The binder covers a broad stretch of shikimate kinase from Bacteroidota: the glycine-rich loop near the N terminus, the neighbouring loops, and flanking helices that offer hydrophobic patches edged with charged side chains.

Target sequence: MRIFLIGYMGSGKTTLGRKLAYILQHQFIDLDQYIEEQEGRTISQIFEEDGEDYFRKLERVYLHKIIDQDDVVISTGGGTPCFFDNMDQMNKYGKTIYINMHPKALLPRLLSSQSTRPLLAGKDEKGMLDYVFKTLRSREQYYHKAEKVVTGYNLTARKLEKFCCRED

The starting design is a 76-residue minibinder with three helices: QNYGEDDENSEKEYELLYETLLEFWRALVRLKEQGASKEELVAFAKQFARDNAAKFGPDPAEEYFLMQSILEEVAQ

All structures and binding effects described here are computed, and none has been measured. Each mutant is made from the current lead and compared with it, beginning with the starting design.

Glu15Lys + Arg50Gln + Leu66Asp likely makes a far looser binder. In the lead, Leu66 rests against target Thr135 and Leu136, Arg50 forms a salt bridge with target Glu48, and Glu15 grazes target Arg109. The mutant cannot be placed reliably. A carboxylate pushed against a hydrophobic patch is a plausible cause, but the removed salt bridge and the charge reversal may also contribute.

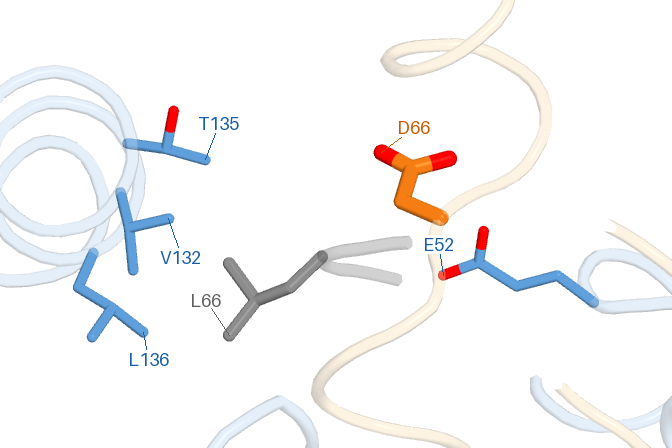
Leu66Asp laid onto the earlier design's pose, with the old side chain gray, the new one orange, and target Glu52, Val132, Thr135 and Leu136 blue. Only one of the repeated predictions is pictured each time, with dashes for its possible hydrogen bonds; the text goes by what most predictions agree on, which may be fewer bonds.

The Glu11Trp mutant is predicted to engage the target about as strongly as the current lead. Glu11, in the binder's first helix, only brushes target Leu106, whereas the indole lies against target Met101, Ala105 and Leu106. Other contacts shift in both directions, and the extra packing brings no net benefit, so Glu11 stays.

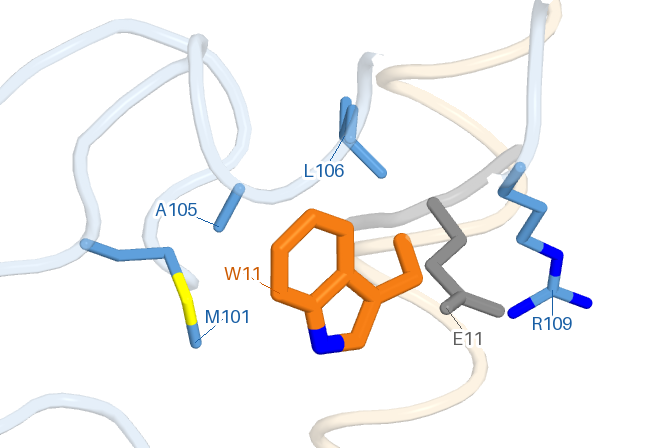
Glu11Trp beside target Met101, Ala105, Leu106 and Arg109.

For Tyr14Arg, the model gives essentially unaltered binding. Binder Tyr14, also in the first helix, hydrogen-bonds to the backbone of target Met9 and nestles among Gly10, Pro103, Leu106 and Leu107. Arginine bonds instead to the backbone of target Gly10 and Ala105, and touches Leu106 and Pro108. One long hydrogen-bond donor can apparently stand in for another, and the lead is unchanged.

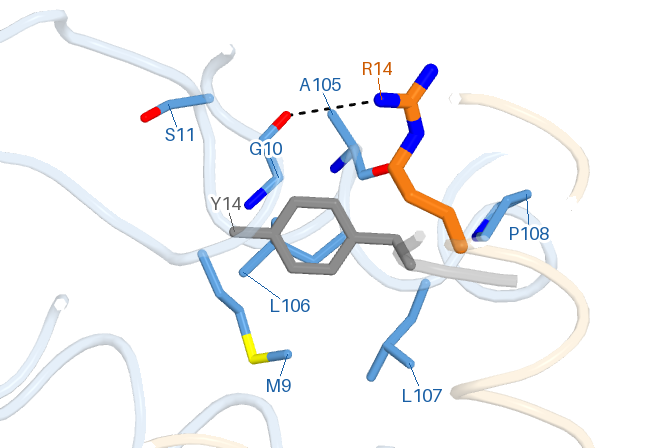
Tyr14Arg among target Met9, Gly10, Ala105, Leu106 and Pro108.

With Ser10Asn + Pro60Tyr + Ala61Ile, engagement likely fades. The lead's Ser10 hydrogen-bonds to the backbone of target Gly10. At the start of its third helix, Pro60 meets target Ile43, and Ala61 meets target Phe47 and Phe55. All three replacements add bulk, so crowding is a reasonable guess, though there is no dependable pose to confirm it.

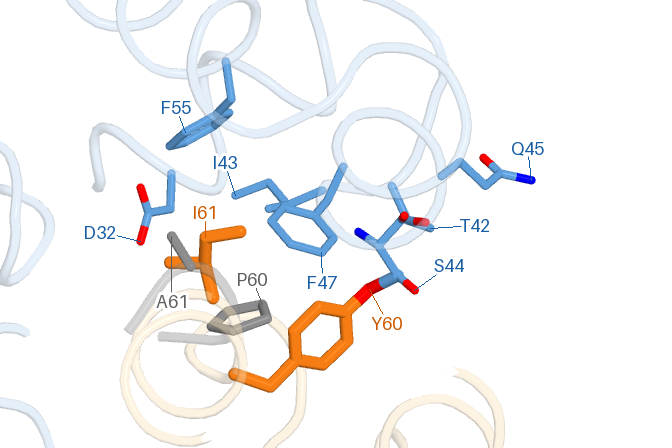
Pro60Tyr and Ala61Ile with target Asp32, Ile43, Phe47 and Phe55.

Glu11Gln + Phe65Trp + Leu66Val likely makes the binder neither tighter nor looser. Gln11 settles against target Leu106, and Trp65 keeps the phenylalanine's contacts with target Thr135 and Arg139. Val66 trades target Thr135 and Leu136 for Met9 and Val132. Keeping binder position 65 aromatic and 66 hydrophobic may explain the tolerance, but none of these is carried forward.

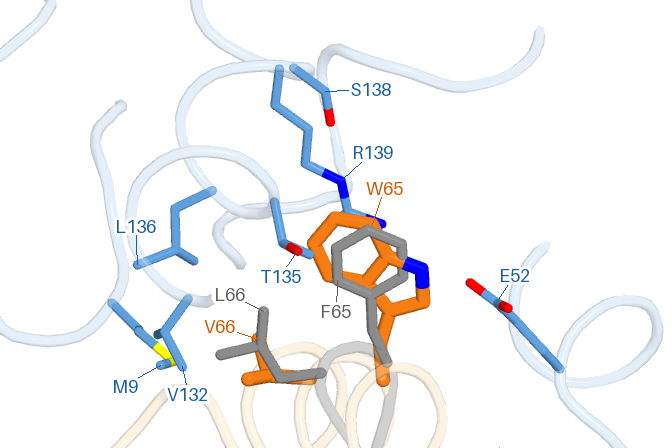
Phe65Trp and Leu66Val with target Met9, Val132, Thr135, Leu136 and Arg139.

The Phe56Val mutant is expected to hold the target about as well as the current lead. Either side chain, on the binder's second helix, only skims target Ser44, so there seems to be little interface to lose.

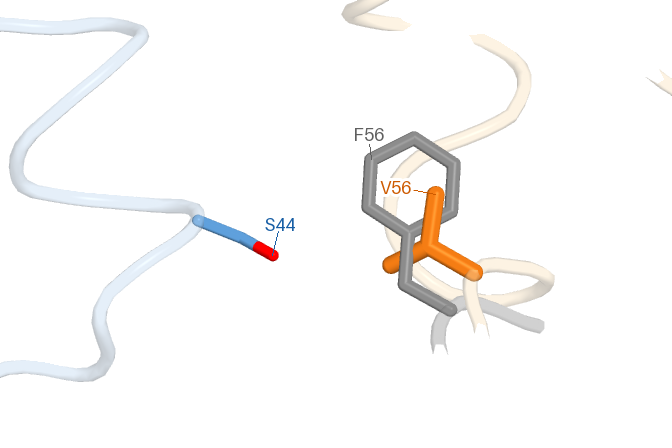
Phe56Val near target Ser44.

The prediction for Tyr18Gln + Arg26Ser + Glu62Asn is severely impaired binding. In the lead, Tyr18 sits against target Leu107, Leu129 and Phe133, and Arg26 pairs with target Glu125. Binder Glu62 forms salt bridges with target Arg56 and Arg139 and a hydrogen bond to the Gly79 backbone. The mutant, whose placement is uncertain, gives up the ring and both charges at once, so their costs cannot be separated.

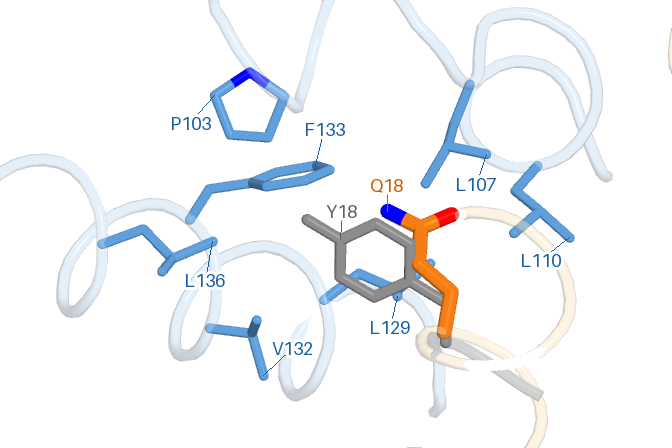
Tyr18Gln laid onto the earlier design's pose, with target Pro103, Leu107, Leu110, Leu129 and Phe133.

The Ile70Pro mutant's grip on the target likely weakens. Ile70 leans on target Tyr131 from within the binder's third helix. No trustworthy pose emerges, but proline lacks the backbone NH that a helix needs, so it may distort this segment as well as remove the isoleucine's contact.

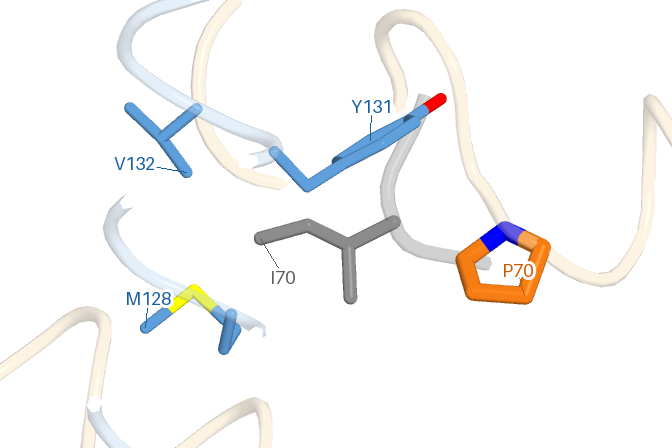
Ile70Pro laid onto the earlier design's pose, with target Met128, Tyr131 and Val132.

Phe65Gln likely makes a looser binder than the current lead. The ring lies against target Thr135 and Arg139, and the glutamine's contacts cannot be assigned with confidence. Since tryptophan is tolerated here in the earlier combination, the loss of a broad aromatic face is a likely reason.

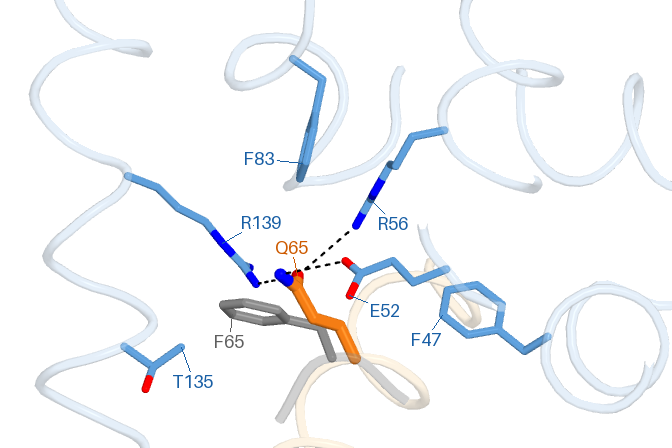
Phe65Gln with target Phe47, Glu52, Arg56, Thr135 and Arg139.

The Gln68Met mutant is modelled as engaging the target about as strongly as the current lead. Binder Gln68 has only a glancing contact with target Glu52, and methionine finds no lasting partner, which suggests that this third-helix position contributes little.

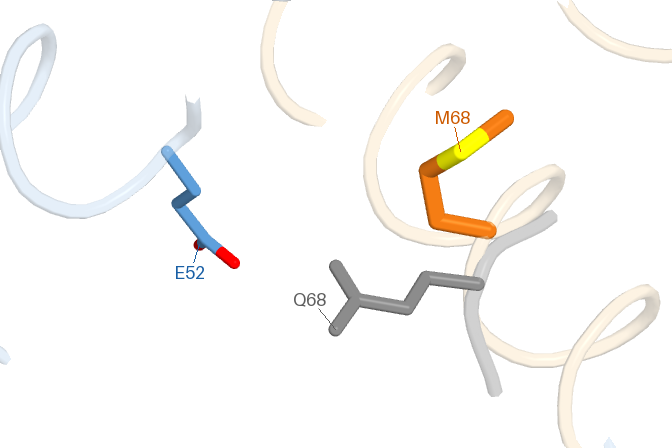
Gln68Met near target Glu52.

For Glu33Asp, computed binding is about unchanged. Neither acid makes a persistent target contact from this part of the first helix. Binder Trp25 picks up a hydrogen bond to the backbone of target Asp124, but the starting design remains the lead.

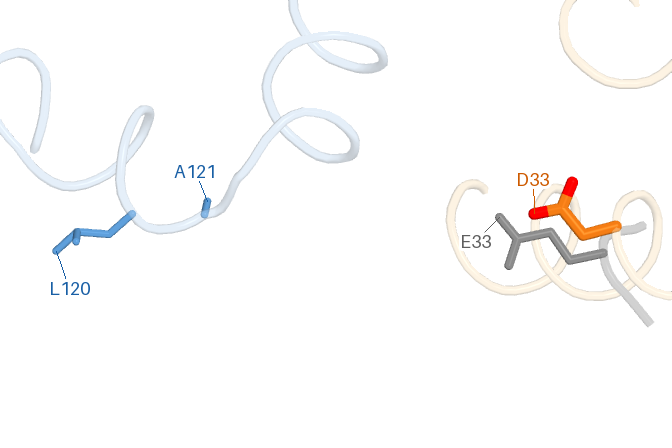
Glu33Asp with target Leu120 and Ala121.

With Tyr3Phe + Tyr14Gln + Leu17Gln, engagement likely intensifies. Gln14 retains the tyrosine's hydrogen bond to the backbone of target Met9 and adds one to that of Met101. Gln17 still rests on target Met9, as leucine does, and also bonds to the Gly10 backbone. Binder residue 3, in a loop, moves from target Thr156 to Tyr22. Glutamine amides plausibly suit the exposed peptide groups of these target loops, although no single replacement can take the credit. All three enter the new lead.

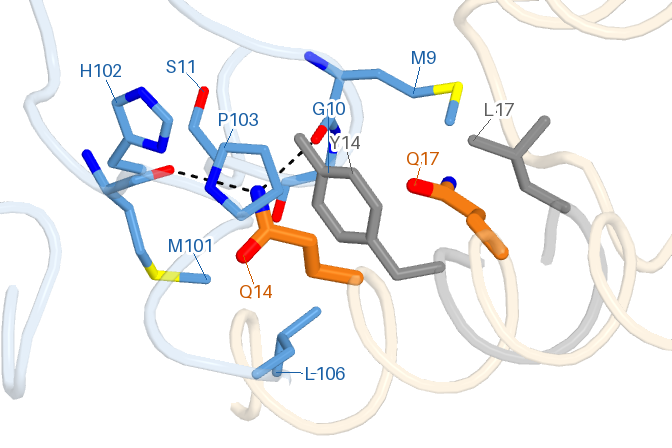
Tyr14Gln and Leu17Gln with target Met9, Gly10, Met101, Pro103 and Leu106.

Ser69Phe likely makes a tighter binder than the current lead. Ser69 hydrogen-bonds to target Tyr131 through its own backbone, whereas phenylalanine spreads across target Tyr131, Val132 and Thr135. The ring probably covers a largely nonpolar helix face that serine is too small to fill. Elsewhere, binder Glu8 and Asn9 gain contacts, while Asp6 loses its salt bridge with target Lys19. Phe69 is carried forward.

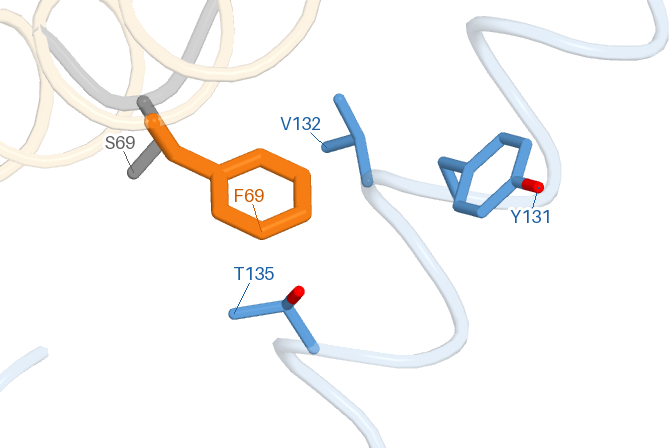
Ser69Phe with target Tyr131, Val132 and Thr135.

The Gln1Asn mutant is predicted to bind about as strongly as the current lead. The backbone of Gln1 hydrogen-bonds to target Tyr22, while Asn1 has no stable contact. A bond at a presumably mobile chain end may be worth little, and Gln1 stays.

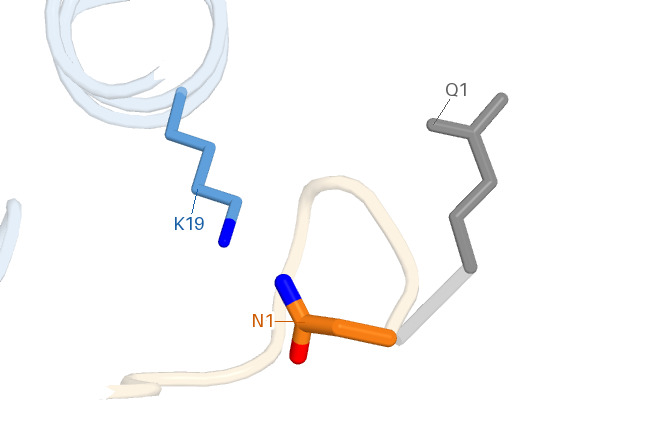
Gln1Asn near target Lys19, with the old binder laid onto the new pose.

For Asp7Tyr + Glu8Thr + Phe65Trp, the model gives greatly impaired binding. Binder position 7 is marginal to the interface before and after, but Thr8 loses the glutamate's contact with target Asn154. Neighbouring Asn9 also loses hydrogen bonds to the backbone of target Ser11 and Gly152. Where Phe65 now rests on target Glu52 and Thr135, Trp65 hydrogen-bonds to Glu52 and touches Arg139. The earlier tolerance of Trp65 points suspicion at the start of the first helix, though that comparison involves a different lead and different accompanying replacements.

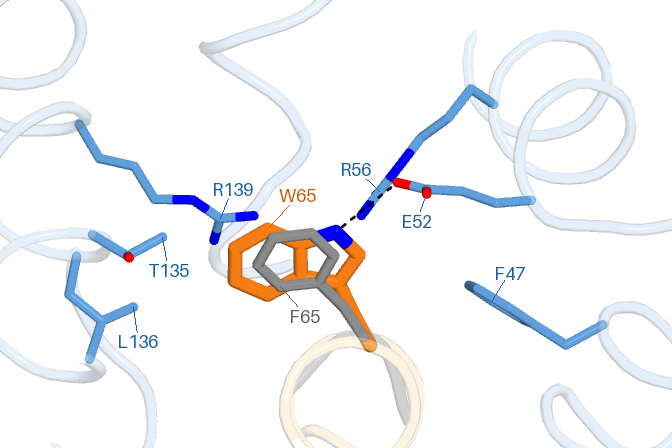
Phe65Trp with target Glu52, Thr135, Leu136 and Arg139.

The Asp59Phe mutant's engagement likely fades sharply. From the loop before the binder's third helix, Asp59 touches target Met9 and Gly77, forms a salt bridge with Lys13 and hydrogen-bonds to the Gly78 backbone. Phenylalanine does none of this and merely grazes target Glu36 and Ile43. This polar niche seems to suit a small carboxylate, despite the like charge of target Asp32 nearby.

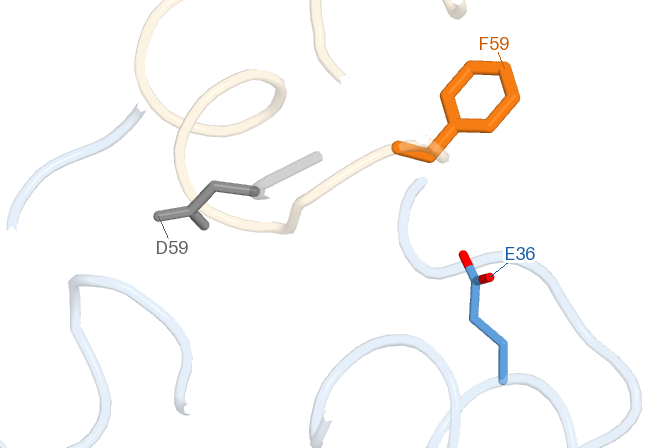
Asp59Phe near target Glu36, with the old binder laid onto the new pose.

Glu63Ser likely tightens binding relative to the current lead. Glu63, in the third helix, lies against target Met9, which serine hardly reaches. Binder Asp59 loses both its salt bridge with target Lys13 and its unfavorable closeness to target Asp32. The contacts do not readily explain the gain, though removing a charge from beside a hydrophobic methionine could lower the cost of shedding water. Ser63 joins the lead.

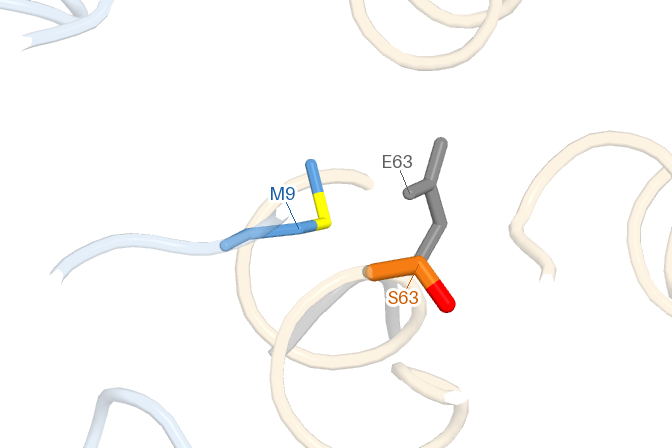
Glu63Ser beside target Met9.

The Gln14Phe mutant is predicted to engage the target far less strongly than the current lead. The ring contacts much the same patch as glutamine, including target Gly10, Pro103 and Leu106, but cannot hydrogen-bond to the backbone of target Met9 or Met101. Tyrosine, arginine and glutamine all bond to target backbone from this position, suggesting that packing alone is not enough. Gln14 stays.

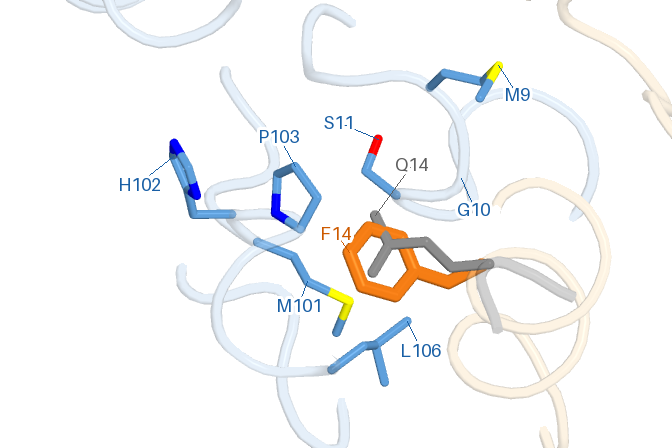
Gln14Phe with target Met9, Gly10, Met101, Pro103 and Leu106.

The best design overall carries Tyr3Phe + Tyr14Gln + Leu17Gln + Glu63Ser + Ser69Phe. It is predicted to bind far better than the start, with a confidently modelled interface.

Its sequence is: QNFGEDDENSEKEQELQYETLLEFWRALVRLKEQGASKEELVAFAKQFARDNAAKFGPDPAESYFLMQFILEEVAQ

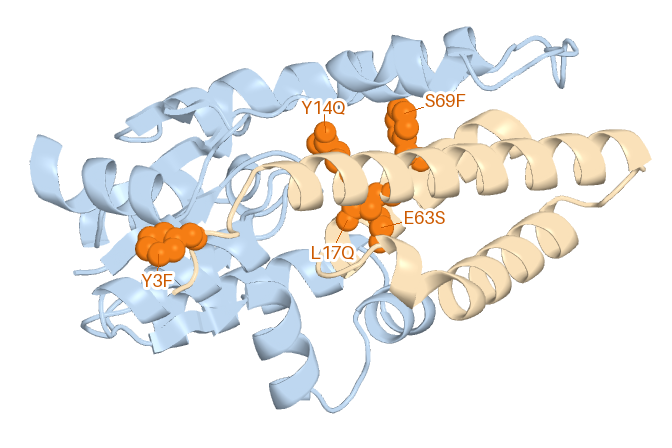
The whole final complex, with the target pale blue, the binder pale orange, and side chains that differ from the start as orange spheres.

Against this target, the predictions favor polar side chains facing the loops and hydrophobic ones facing the nonpolar helix surfaces. Binder position 14 does best with a hydrogen-bond donor, and glutamines at 14 and 17 together reach the backbone of target Met9, Gly10 and Met101. Single replacements support aspartate at binder position 59, a small neutral residue at 63, and aromatic rings at 65 and 69. Binder Tyr18 and Leu66 supply further packing, while Arg26 and Glu62 pair with target Glu125 and Arg139, respectively. These look worth keeping, though the evidence comes only from combined replacements.

The predictions argue against phenylalanine at binder position 14 or 59, glutamine at 65 and proline at 70. Less directly, they discourage a charge at 66, extra bulk at 10, 60 and 61, and disturbing Asp7 and Glu8. The replacements tried at peripheral binder positions 1, 11, 33, 56 and 68 make little computed difference.